# Reshaping a minibinder against a TNase-like protein

An exposed β-strand edge poses a double chemical problem: its backbone offers hydrogen bonds that water already satisfies, and its side chains form a surface that any partner must accommodate. Here a 65-residue minibinder meets such an edge on a TNase-like domain-containing protein from Rhodospirillales. None of these binders has been made or assayed, so all structures and binding effects are predictions.

Target sequence: MEMLIGKPRVTDGDSLRIGKTRIRLYGIDAPERMQTCGAKKSKWRCGWESTNALANLVTNHWVTCYKKDIDRYGRLVATCTVGSVDVNLYMVENGWAMAYRRYSSDYVDAEEIAKKHKKGIWRSQFIAPWKWRKEKKKIN

Starting binder: DELEEFLKNDITIMLSKDGILTFTVDGKEYKGLLKDGTFYPYDYDFSKEDYKNIRLTMEFLKSKQ

A model of the two together, with the target as the first chain:
């Protein structure tokens, strides 16, 4: 598969589905759907907000995804667009996902700008999504 | 117009590296070779509706380029 076009269903801030194909947004890592951010007395549902940000961008629009890889879970790892808008970049530059430097440096500059302007998840303290997944496994 | 109405259907389009185009229109699948902007289906047992779905999907795909 090189290219896939369709109207998506959003799973969380870095995952969506077109038809039968599950898609993981290349090079970014969004808060897990149930993840919270902020201090104990000012917690907010940053995973939910990140999911909603992606949904608001792509729902009821024609999305084009270009394959970068297939991951071990069988998901299409892709860069996606809505019209001229880079979906992966949009999520990072608005503070709804981190640049996942292990896989790409493409979104590092956008992350730094989002951090500087305290956008999205950068407006409060939070645990990186990969760390949050690791800490959740310890508790459960 | 006819294309705008067609695009209200549930449509998915997939292009492979080897030029195989697979698309669905409300769950009905069409598969064949895409060469020089022309779709060569593997199956030709088509109704009027199938020919319409193929024509309009190709029109849409061209508009994306």
């Amino acid at each position: 598969m090189e290219m896939l076009i369709g109207k998506p269903r959003v799973t969380d801030g870095d995952s969506l589905r077109i038809g039968k194909t599950r898609i993981r947004l290349y090079g970014i890592d969004a808060p897990e759907r149930m993840q919270t951010c902020g201090a104990k007395k000012s917690k907010w549902r940053c995973g939910w907000e990140s999911t909603n940000a992606l949904a608001n961008l792509v729902t009821n629009h024609w999305v084009t995804c270009y394959k970068k890889d297939i991951d071990r879970y069988g998901r299409l790892v892709a860069t996606c667009t809505v019209g001229s808008v880079d979906v992966n970049l949009y999520m990072v530059e608005n503070g709804w996902a981190m640049a996942y430097r292990r896989y790409s440096s493409d979104y590092v500059d956008a992350e730094e700008i989002a951090k500087k302007h305290k956008k999205g998840i950068w407006r409060s303290q939070f645990i990186a999504p990969w760390k949050w997944r690791k800490e959740k496994k310890k508790i459960n | 117009d006819e294309l705008e109405e067609f695009l209200k259907n549930d449509i998915t389009i997939m292009l492979s590296k080897d030029g195989i185009l697979t698309f669905t229109v409300d769950g009905k699948e069409y598969k064949g070779l895409l060469k020089d902007g022309t779709f060569y289906p593997y199956d030709y047992d088509f109704s009027k509706e199938d020919y319409k779905n193929i024509r309009l999907t190709m029109e849409f795909l061209k508009s994306k380029q």

The binder's first strand pairs with the target through backbone hydrogen bonds, from I13 to target I5 and from L15 to target E2 and M3. Binder M14 rests on target M1, and K17 on target E2. Binder L7, I11 and F60 gather around W62, a tryptophan in a target loop.

Each step is compared with the baseline, the best design so far. Residues belong to the binder unless marked as the target's.

## Step 1: L7I and F60Y

After L7I and F60Y, predicted affinity is far lower. L7 in the first helix and F60 in the second both touch target W62, whereas the variant has no reliable modelled placement. Branching near the backbone or an added hydroxyl may disturb that cluster.

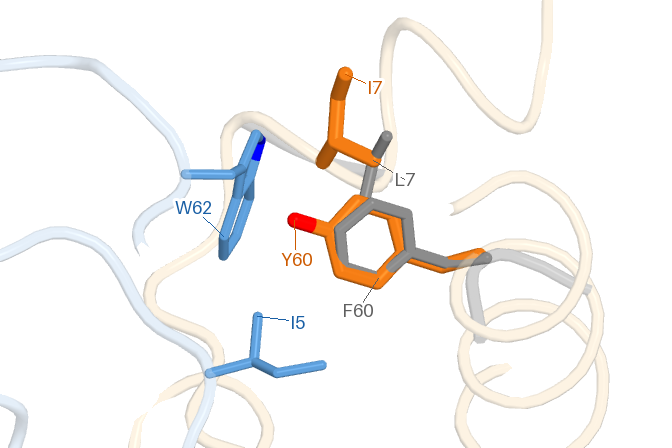
L7I and F60Y overlaid on the baseline pose near target I5 and W62, with old side chains gray, new ones orange and target residues blue. Dashes in these pictures mark polar contacts in a single prediction; only those that persist from model to model count as bonds in the text.

## Step 2: I13E and L15Y

With I13E and L15Y, the binder is expected to be much looser than the baseline. Both positions normally pair with the target strand, and the pose becomes uncertain. A charge beside target I5, or a bulky ring beside target M3, could be responsible.

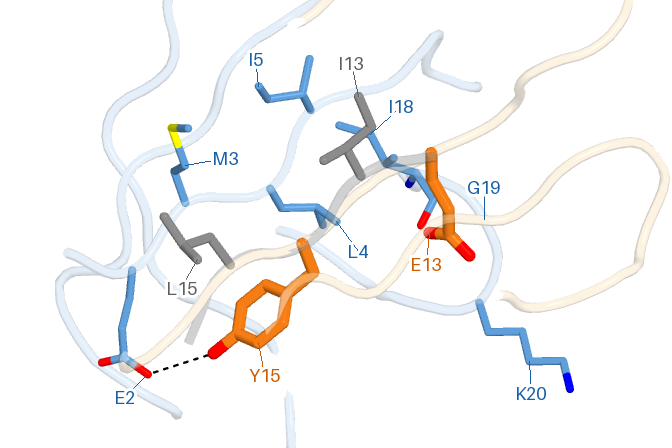
I13E and L15Y near target E2, M3, L4, I5 and I18.

## Step 3: I13L and L15H

Given I13L and L15H, affinity is predicted to fall sharply. The backbone bonds survive, H15 still meets target M3, and L13 adds contact with target I5. The contacts do not explain this loss.

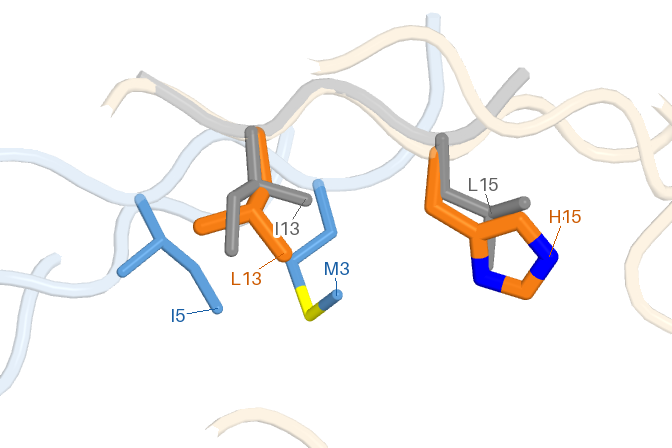
I13L and L15H beside target M3 and I5.

## Step 4: F60M and K64V

After F60M and K64V, computed affinity is lower. M60 stays against target W62, and V64 and I13 gain packing with target I5, while K17 leaves target E2. Losing the aromatic ring beside the tryptophan may outweigh the gains.

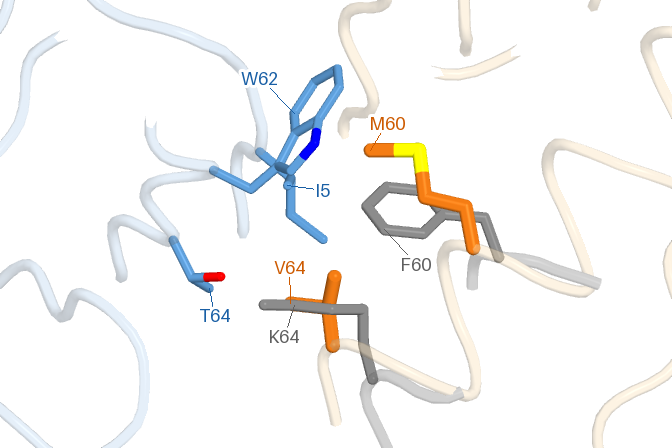
F60M and K64V with target I5, W62 and T64.

## Step 5: D1S and M14Y

With D1S and M14Y, the binder is predicted to be tighter than the baseline. On the first strand, M14 touches target M1; Y14 instead lies against target E2 and L4 and hydrogen-bonds to that glutamate. Target E2 loses its backbone bond to L15 and its packing with K17.

Tyrosine offers a ring for the leucine and a hydroxyl for a polar partner, which plausibly suits this mixed patch. Position 1 has no lasting target contact, so M14Y is the likelier cause, although it is not isolated. Both swaps enter the baseline.

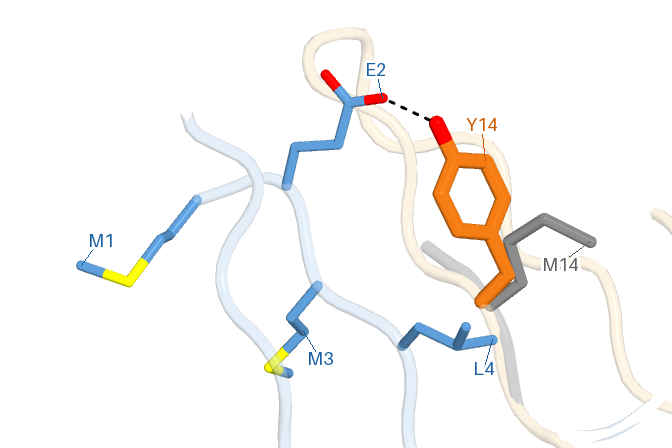
M14Y alongside target M1, E2, M3 and L4.

## Step 6: L15N and F60M

Given L15N and F60M, affinity is expected to drop steeply. In the baseline, L15 lies against target M3, and F60 against target I5 and W62. The variant cannot be placed with confidence, perhaps because polar asparagine and flexible methionine cover these surfaces poorly.

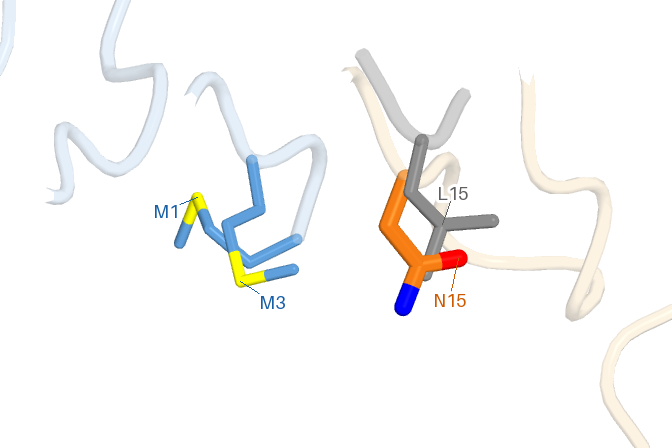
L15N near target M1 and M3.

## Step 7: L34Y and F46L

After L34Y and F46L, predicted affinity is about the same. Position 34 in the third strand and position 46 in a loop make no persistent target contact before or after. Neither swap is kept.

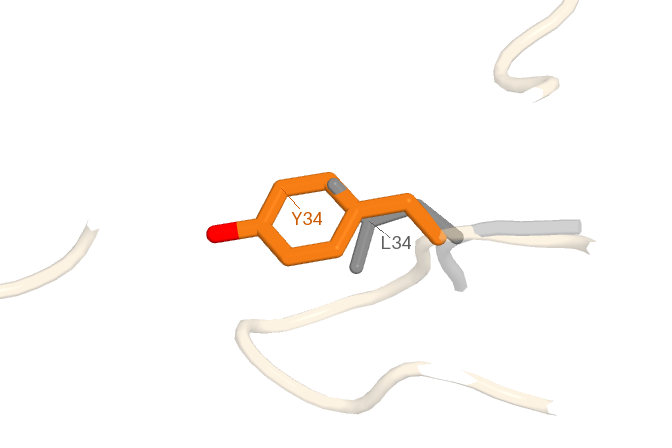
L34Y, with no target residue near enough to draw.

## Step 8: I11V and L15F

With I11V and L15F, modelled binding is far looser than the baseline's. V11 still touches target W62, F15 keeps its backbone bond and packing with target M3, and T12 reaches target I18. These contacts leave the loss unexplained, but staying hydrophobic is evidently not enough.

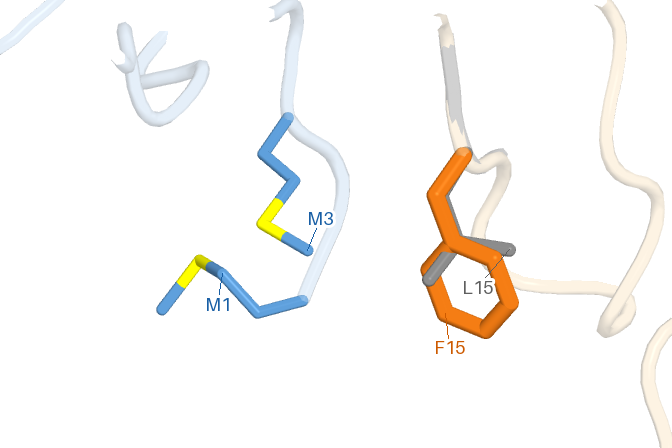
L15F beside target M1 and M3.

## Step 9: L15P and F60W

Given L15P and F60W, affinity is predicted to decrease greatly. Proline has no amide hydrogen to donate, and P15 loses the backbone bond to target M3 while touching target E2 through L4. Y14 abandons target E2 for the backbone of target K20. W60 retains the contacts of F60, and I13 and K64 gain packing with target I5, so disrupted strand pairing seems the likelier problem.

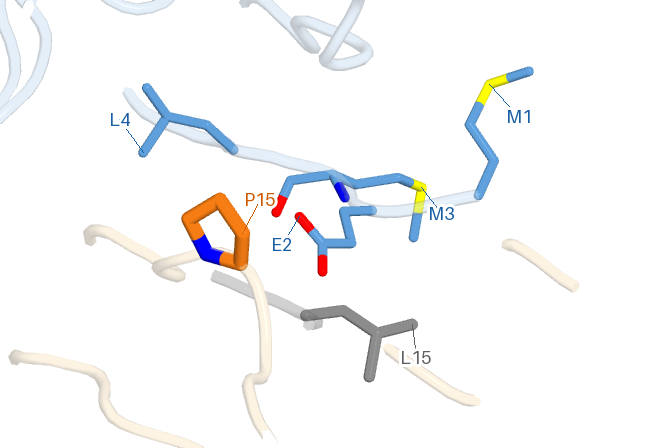
L15P against target M1, E2, M3 and L4.

## Step 10: L7F and K17L

After L7F and K17L, computed affinity is much lower. F7 remains on target W62, and in a loop, L17 settles against target M1 and E2, where lysine only grazes the glutamate. The contacts offer no clear cause.

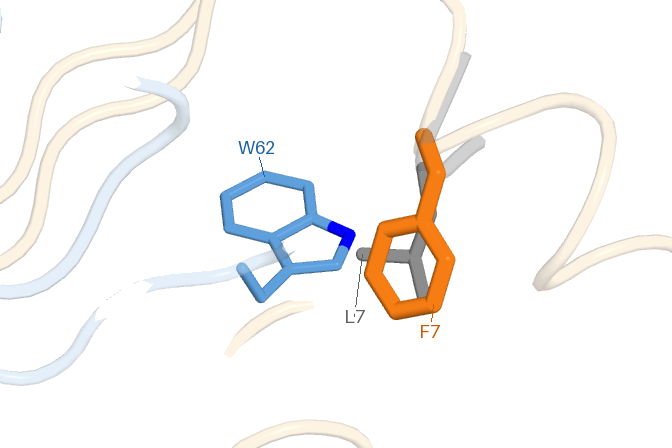
L7F next to target W62.

## Step 11: F23L and K64L

With F23L and K64L, the binder is expected to be tighter than the baseline. K64, in the second helix, only brushes target W62 and T64, whereas L64 sits against target I5. I13 also gains packing there, and T12 with target I18.

Replacing a charged side chain with leucine plausibly shields the target's isoleucine from water. Position 23, in the second strand, has no steady contact either way but may contribute through the fold. Both swaps join the baseline.

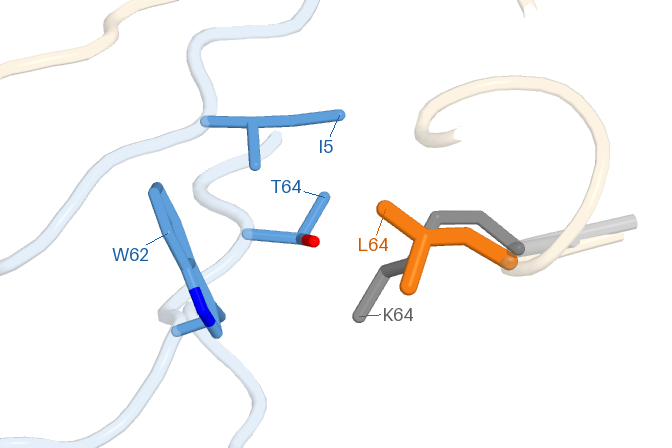
K64L with target I5, W62 and T64.

## Step 12: I13M and L64M

Given I13M and L64M, affinity is predicted to decrease. Both methionines still touch target I5, and the backbone bond from position 13 holds. Their flexible chains may cost more to immobilize than the branched ones they replace.

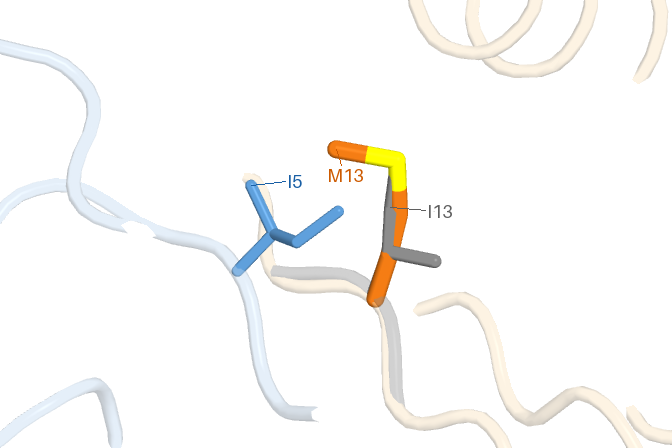
I13M beside target I5.

## Step 13: T12E and I13N

After T12E and I13N, predicted affinity is far lower. T12 and I13 lie against target I18 and I5 respectively, but the variant has no dependable pose. A carboxylate and an amide are probably poor partners for two isoleucines.

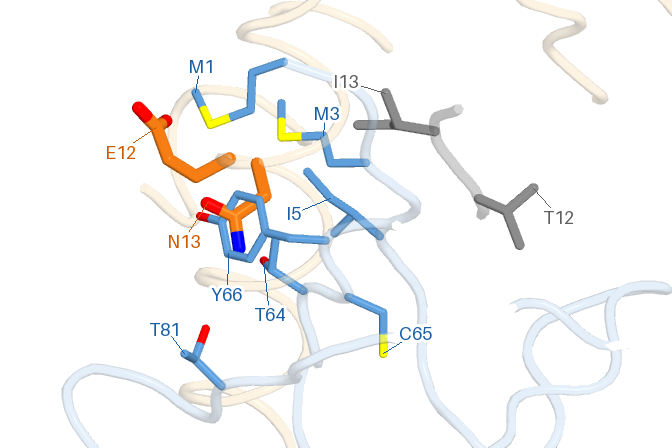
T12E and I13N overlaid on the baseline pose near target residues including M3, I5 and T64.

## Step 14: I13M and L15M

With I13M and L15M, modelled binding is looser than the baseline's. Both keep their backbone bonds, and M13 still touches target I5, but M15 loses the packing with target M3. Backbone pairing appears to need side-chain support.

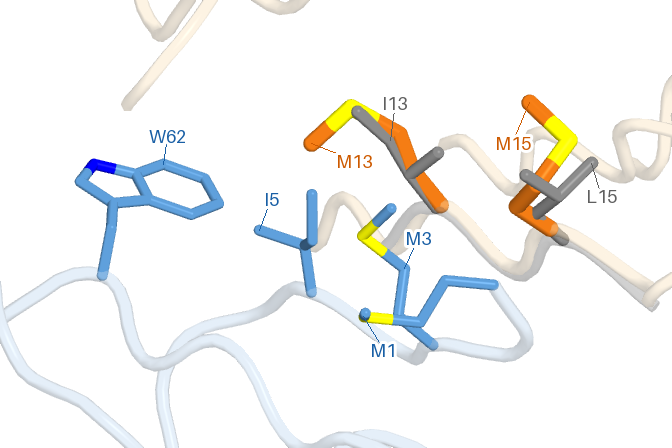
I13M and L15M with target M1, M3, I5 and W62.

## Step 15: I13T and F60E

Given I13T and F60E, affinity is expected to fall sharply. Polar groups replace hydrocarbon beside target I5 and W62, and no trustworthy pose emerges. Stripping water from those groups may be too costly.

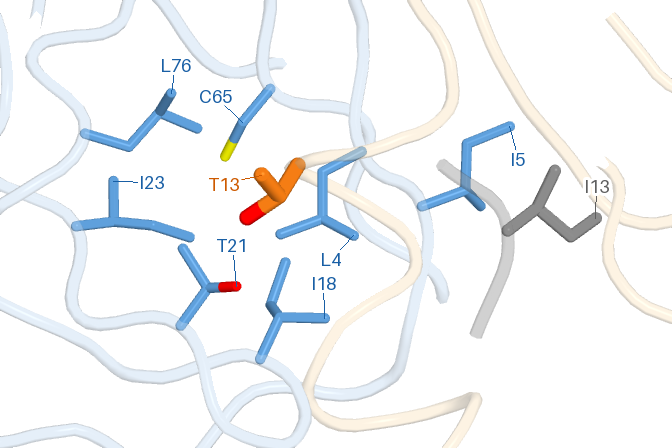
I13T overlaid on the baseline pose near target residues including L4, I5 and I18.

## Step 16: F60M and L61Q

After F60M and L61Q, computed affinity is lower. M60 keeps contact with target W62, Q61 loses leucine's faint touch on target M3 and I5, and L64 shifts from target I5 to W62. The helix may now cover this patch less well.

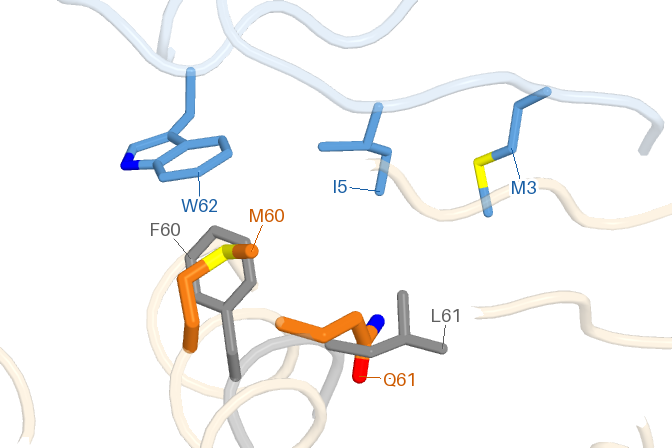
F60M and L61Q near target M3, I5 and W62.

## Step 17: I13A and F60E

With I13A and F60E, the binder is predicted to be looser than the baseline. A13 keeps the backbone bond to target I5 but loses the packing. E60 touches and hydrogen-bonds to target W62, and L64 moves onto that ring while L61 takes its place on target I5.

The loss is smaller than with I13T and F60E, suggesting that, alongside E60, a gap at position 13 costs less than a hydroxyl.

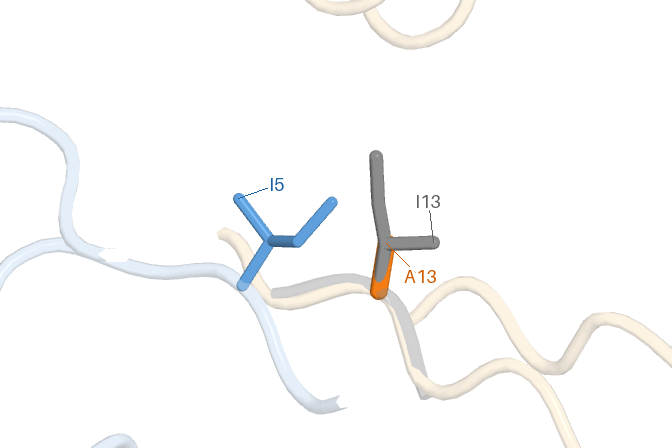
I13A beside target I5.

## Step 18: L7W and I11F

Given L7W and I11F, affinity is predicted to drop steeply. W7 leaves target W62 and forms a hydrogen bond involving backbone with target K7, while F11 stays on target W62. The cluster may lack room for two larger rings.

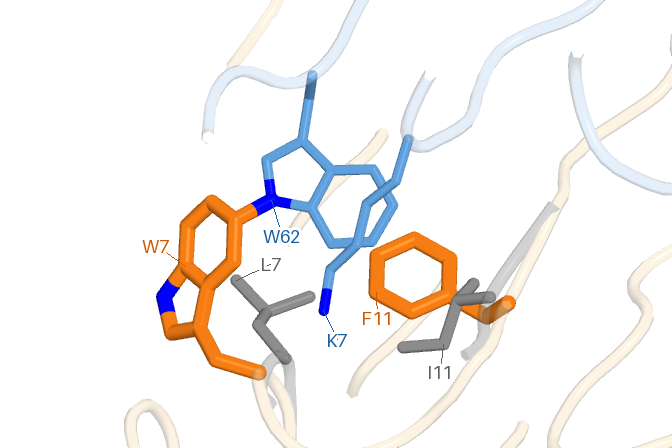
L7W and I11F with target K7 and W62.

## The resulting design

The best design carries D1S, M14Y, F23L and K64L. It is predicted to bind far better than the start, with a confidently modelled interface.

Final binder: SELEEFLKNDITIYLSKDGILTLTVDGKEYKGLLKDGTFYPYDYDFSKEDYKNIRLTMEFLKSLQ

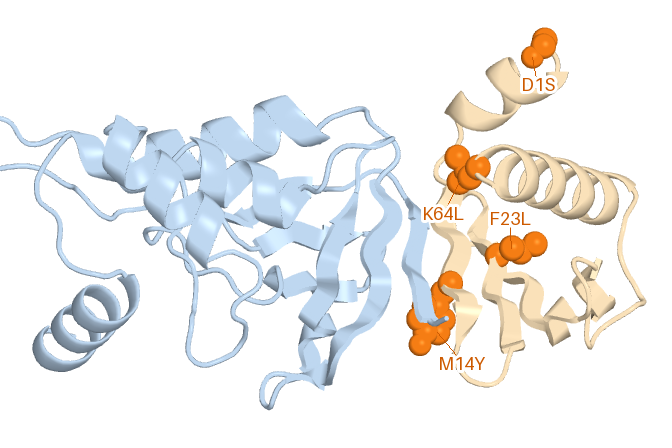
The final complex, with the target pale blue, the binder pale orange and side chains that differ from the start as orange spheres.

## What this target wants

The predictions favor a paired strand supported by closely fitting hydrophobic side chains: isoleucine at 13 for target I5, leucine at 15 for target M3, and threonine at 12 beside target I18. They favor tyrosine at 14 for target E2 and L4, leucine at 64 over target I5, and aliphatic L7 and I11 with aromatic F60 around target W62.

Because the swaps come in pairs, single-position preferences remain inferences. The predictions disfavor polar residues at 13 and 15, proline or rings at 15, larger rings at 7 and 11, and methionine in place of I13, L15, F60 or L64. Extra contacts alone do not ensure better predicted binding.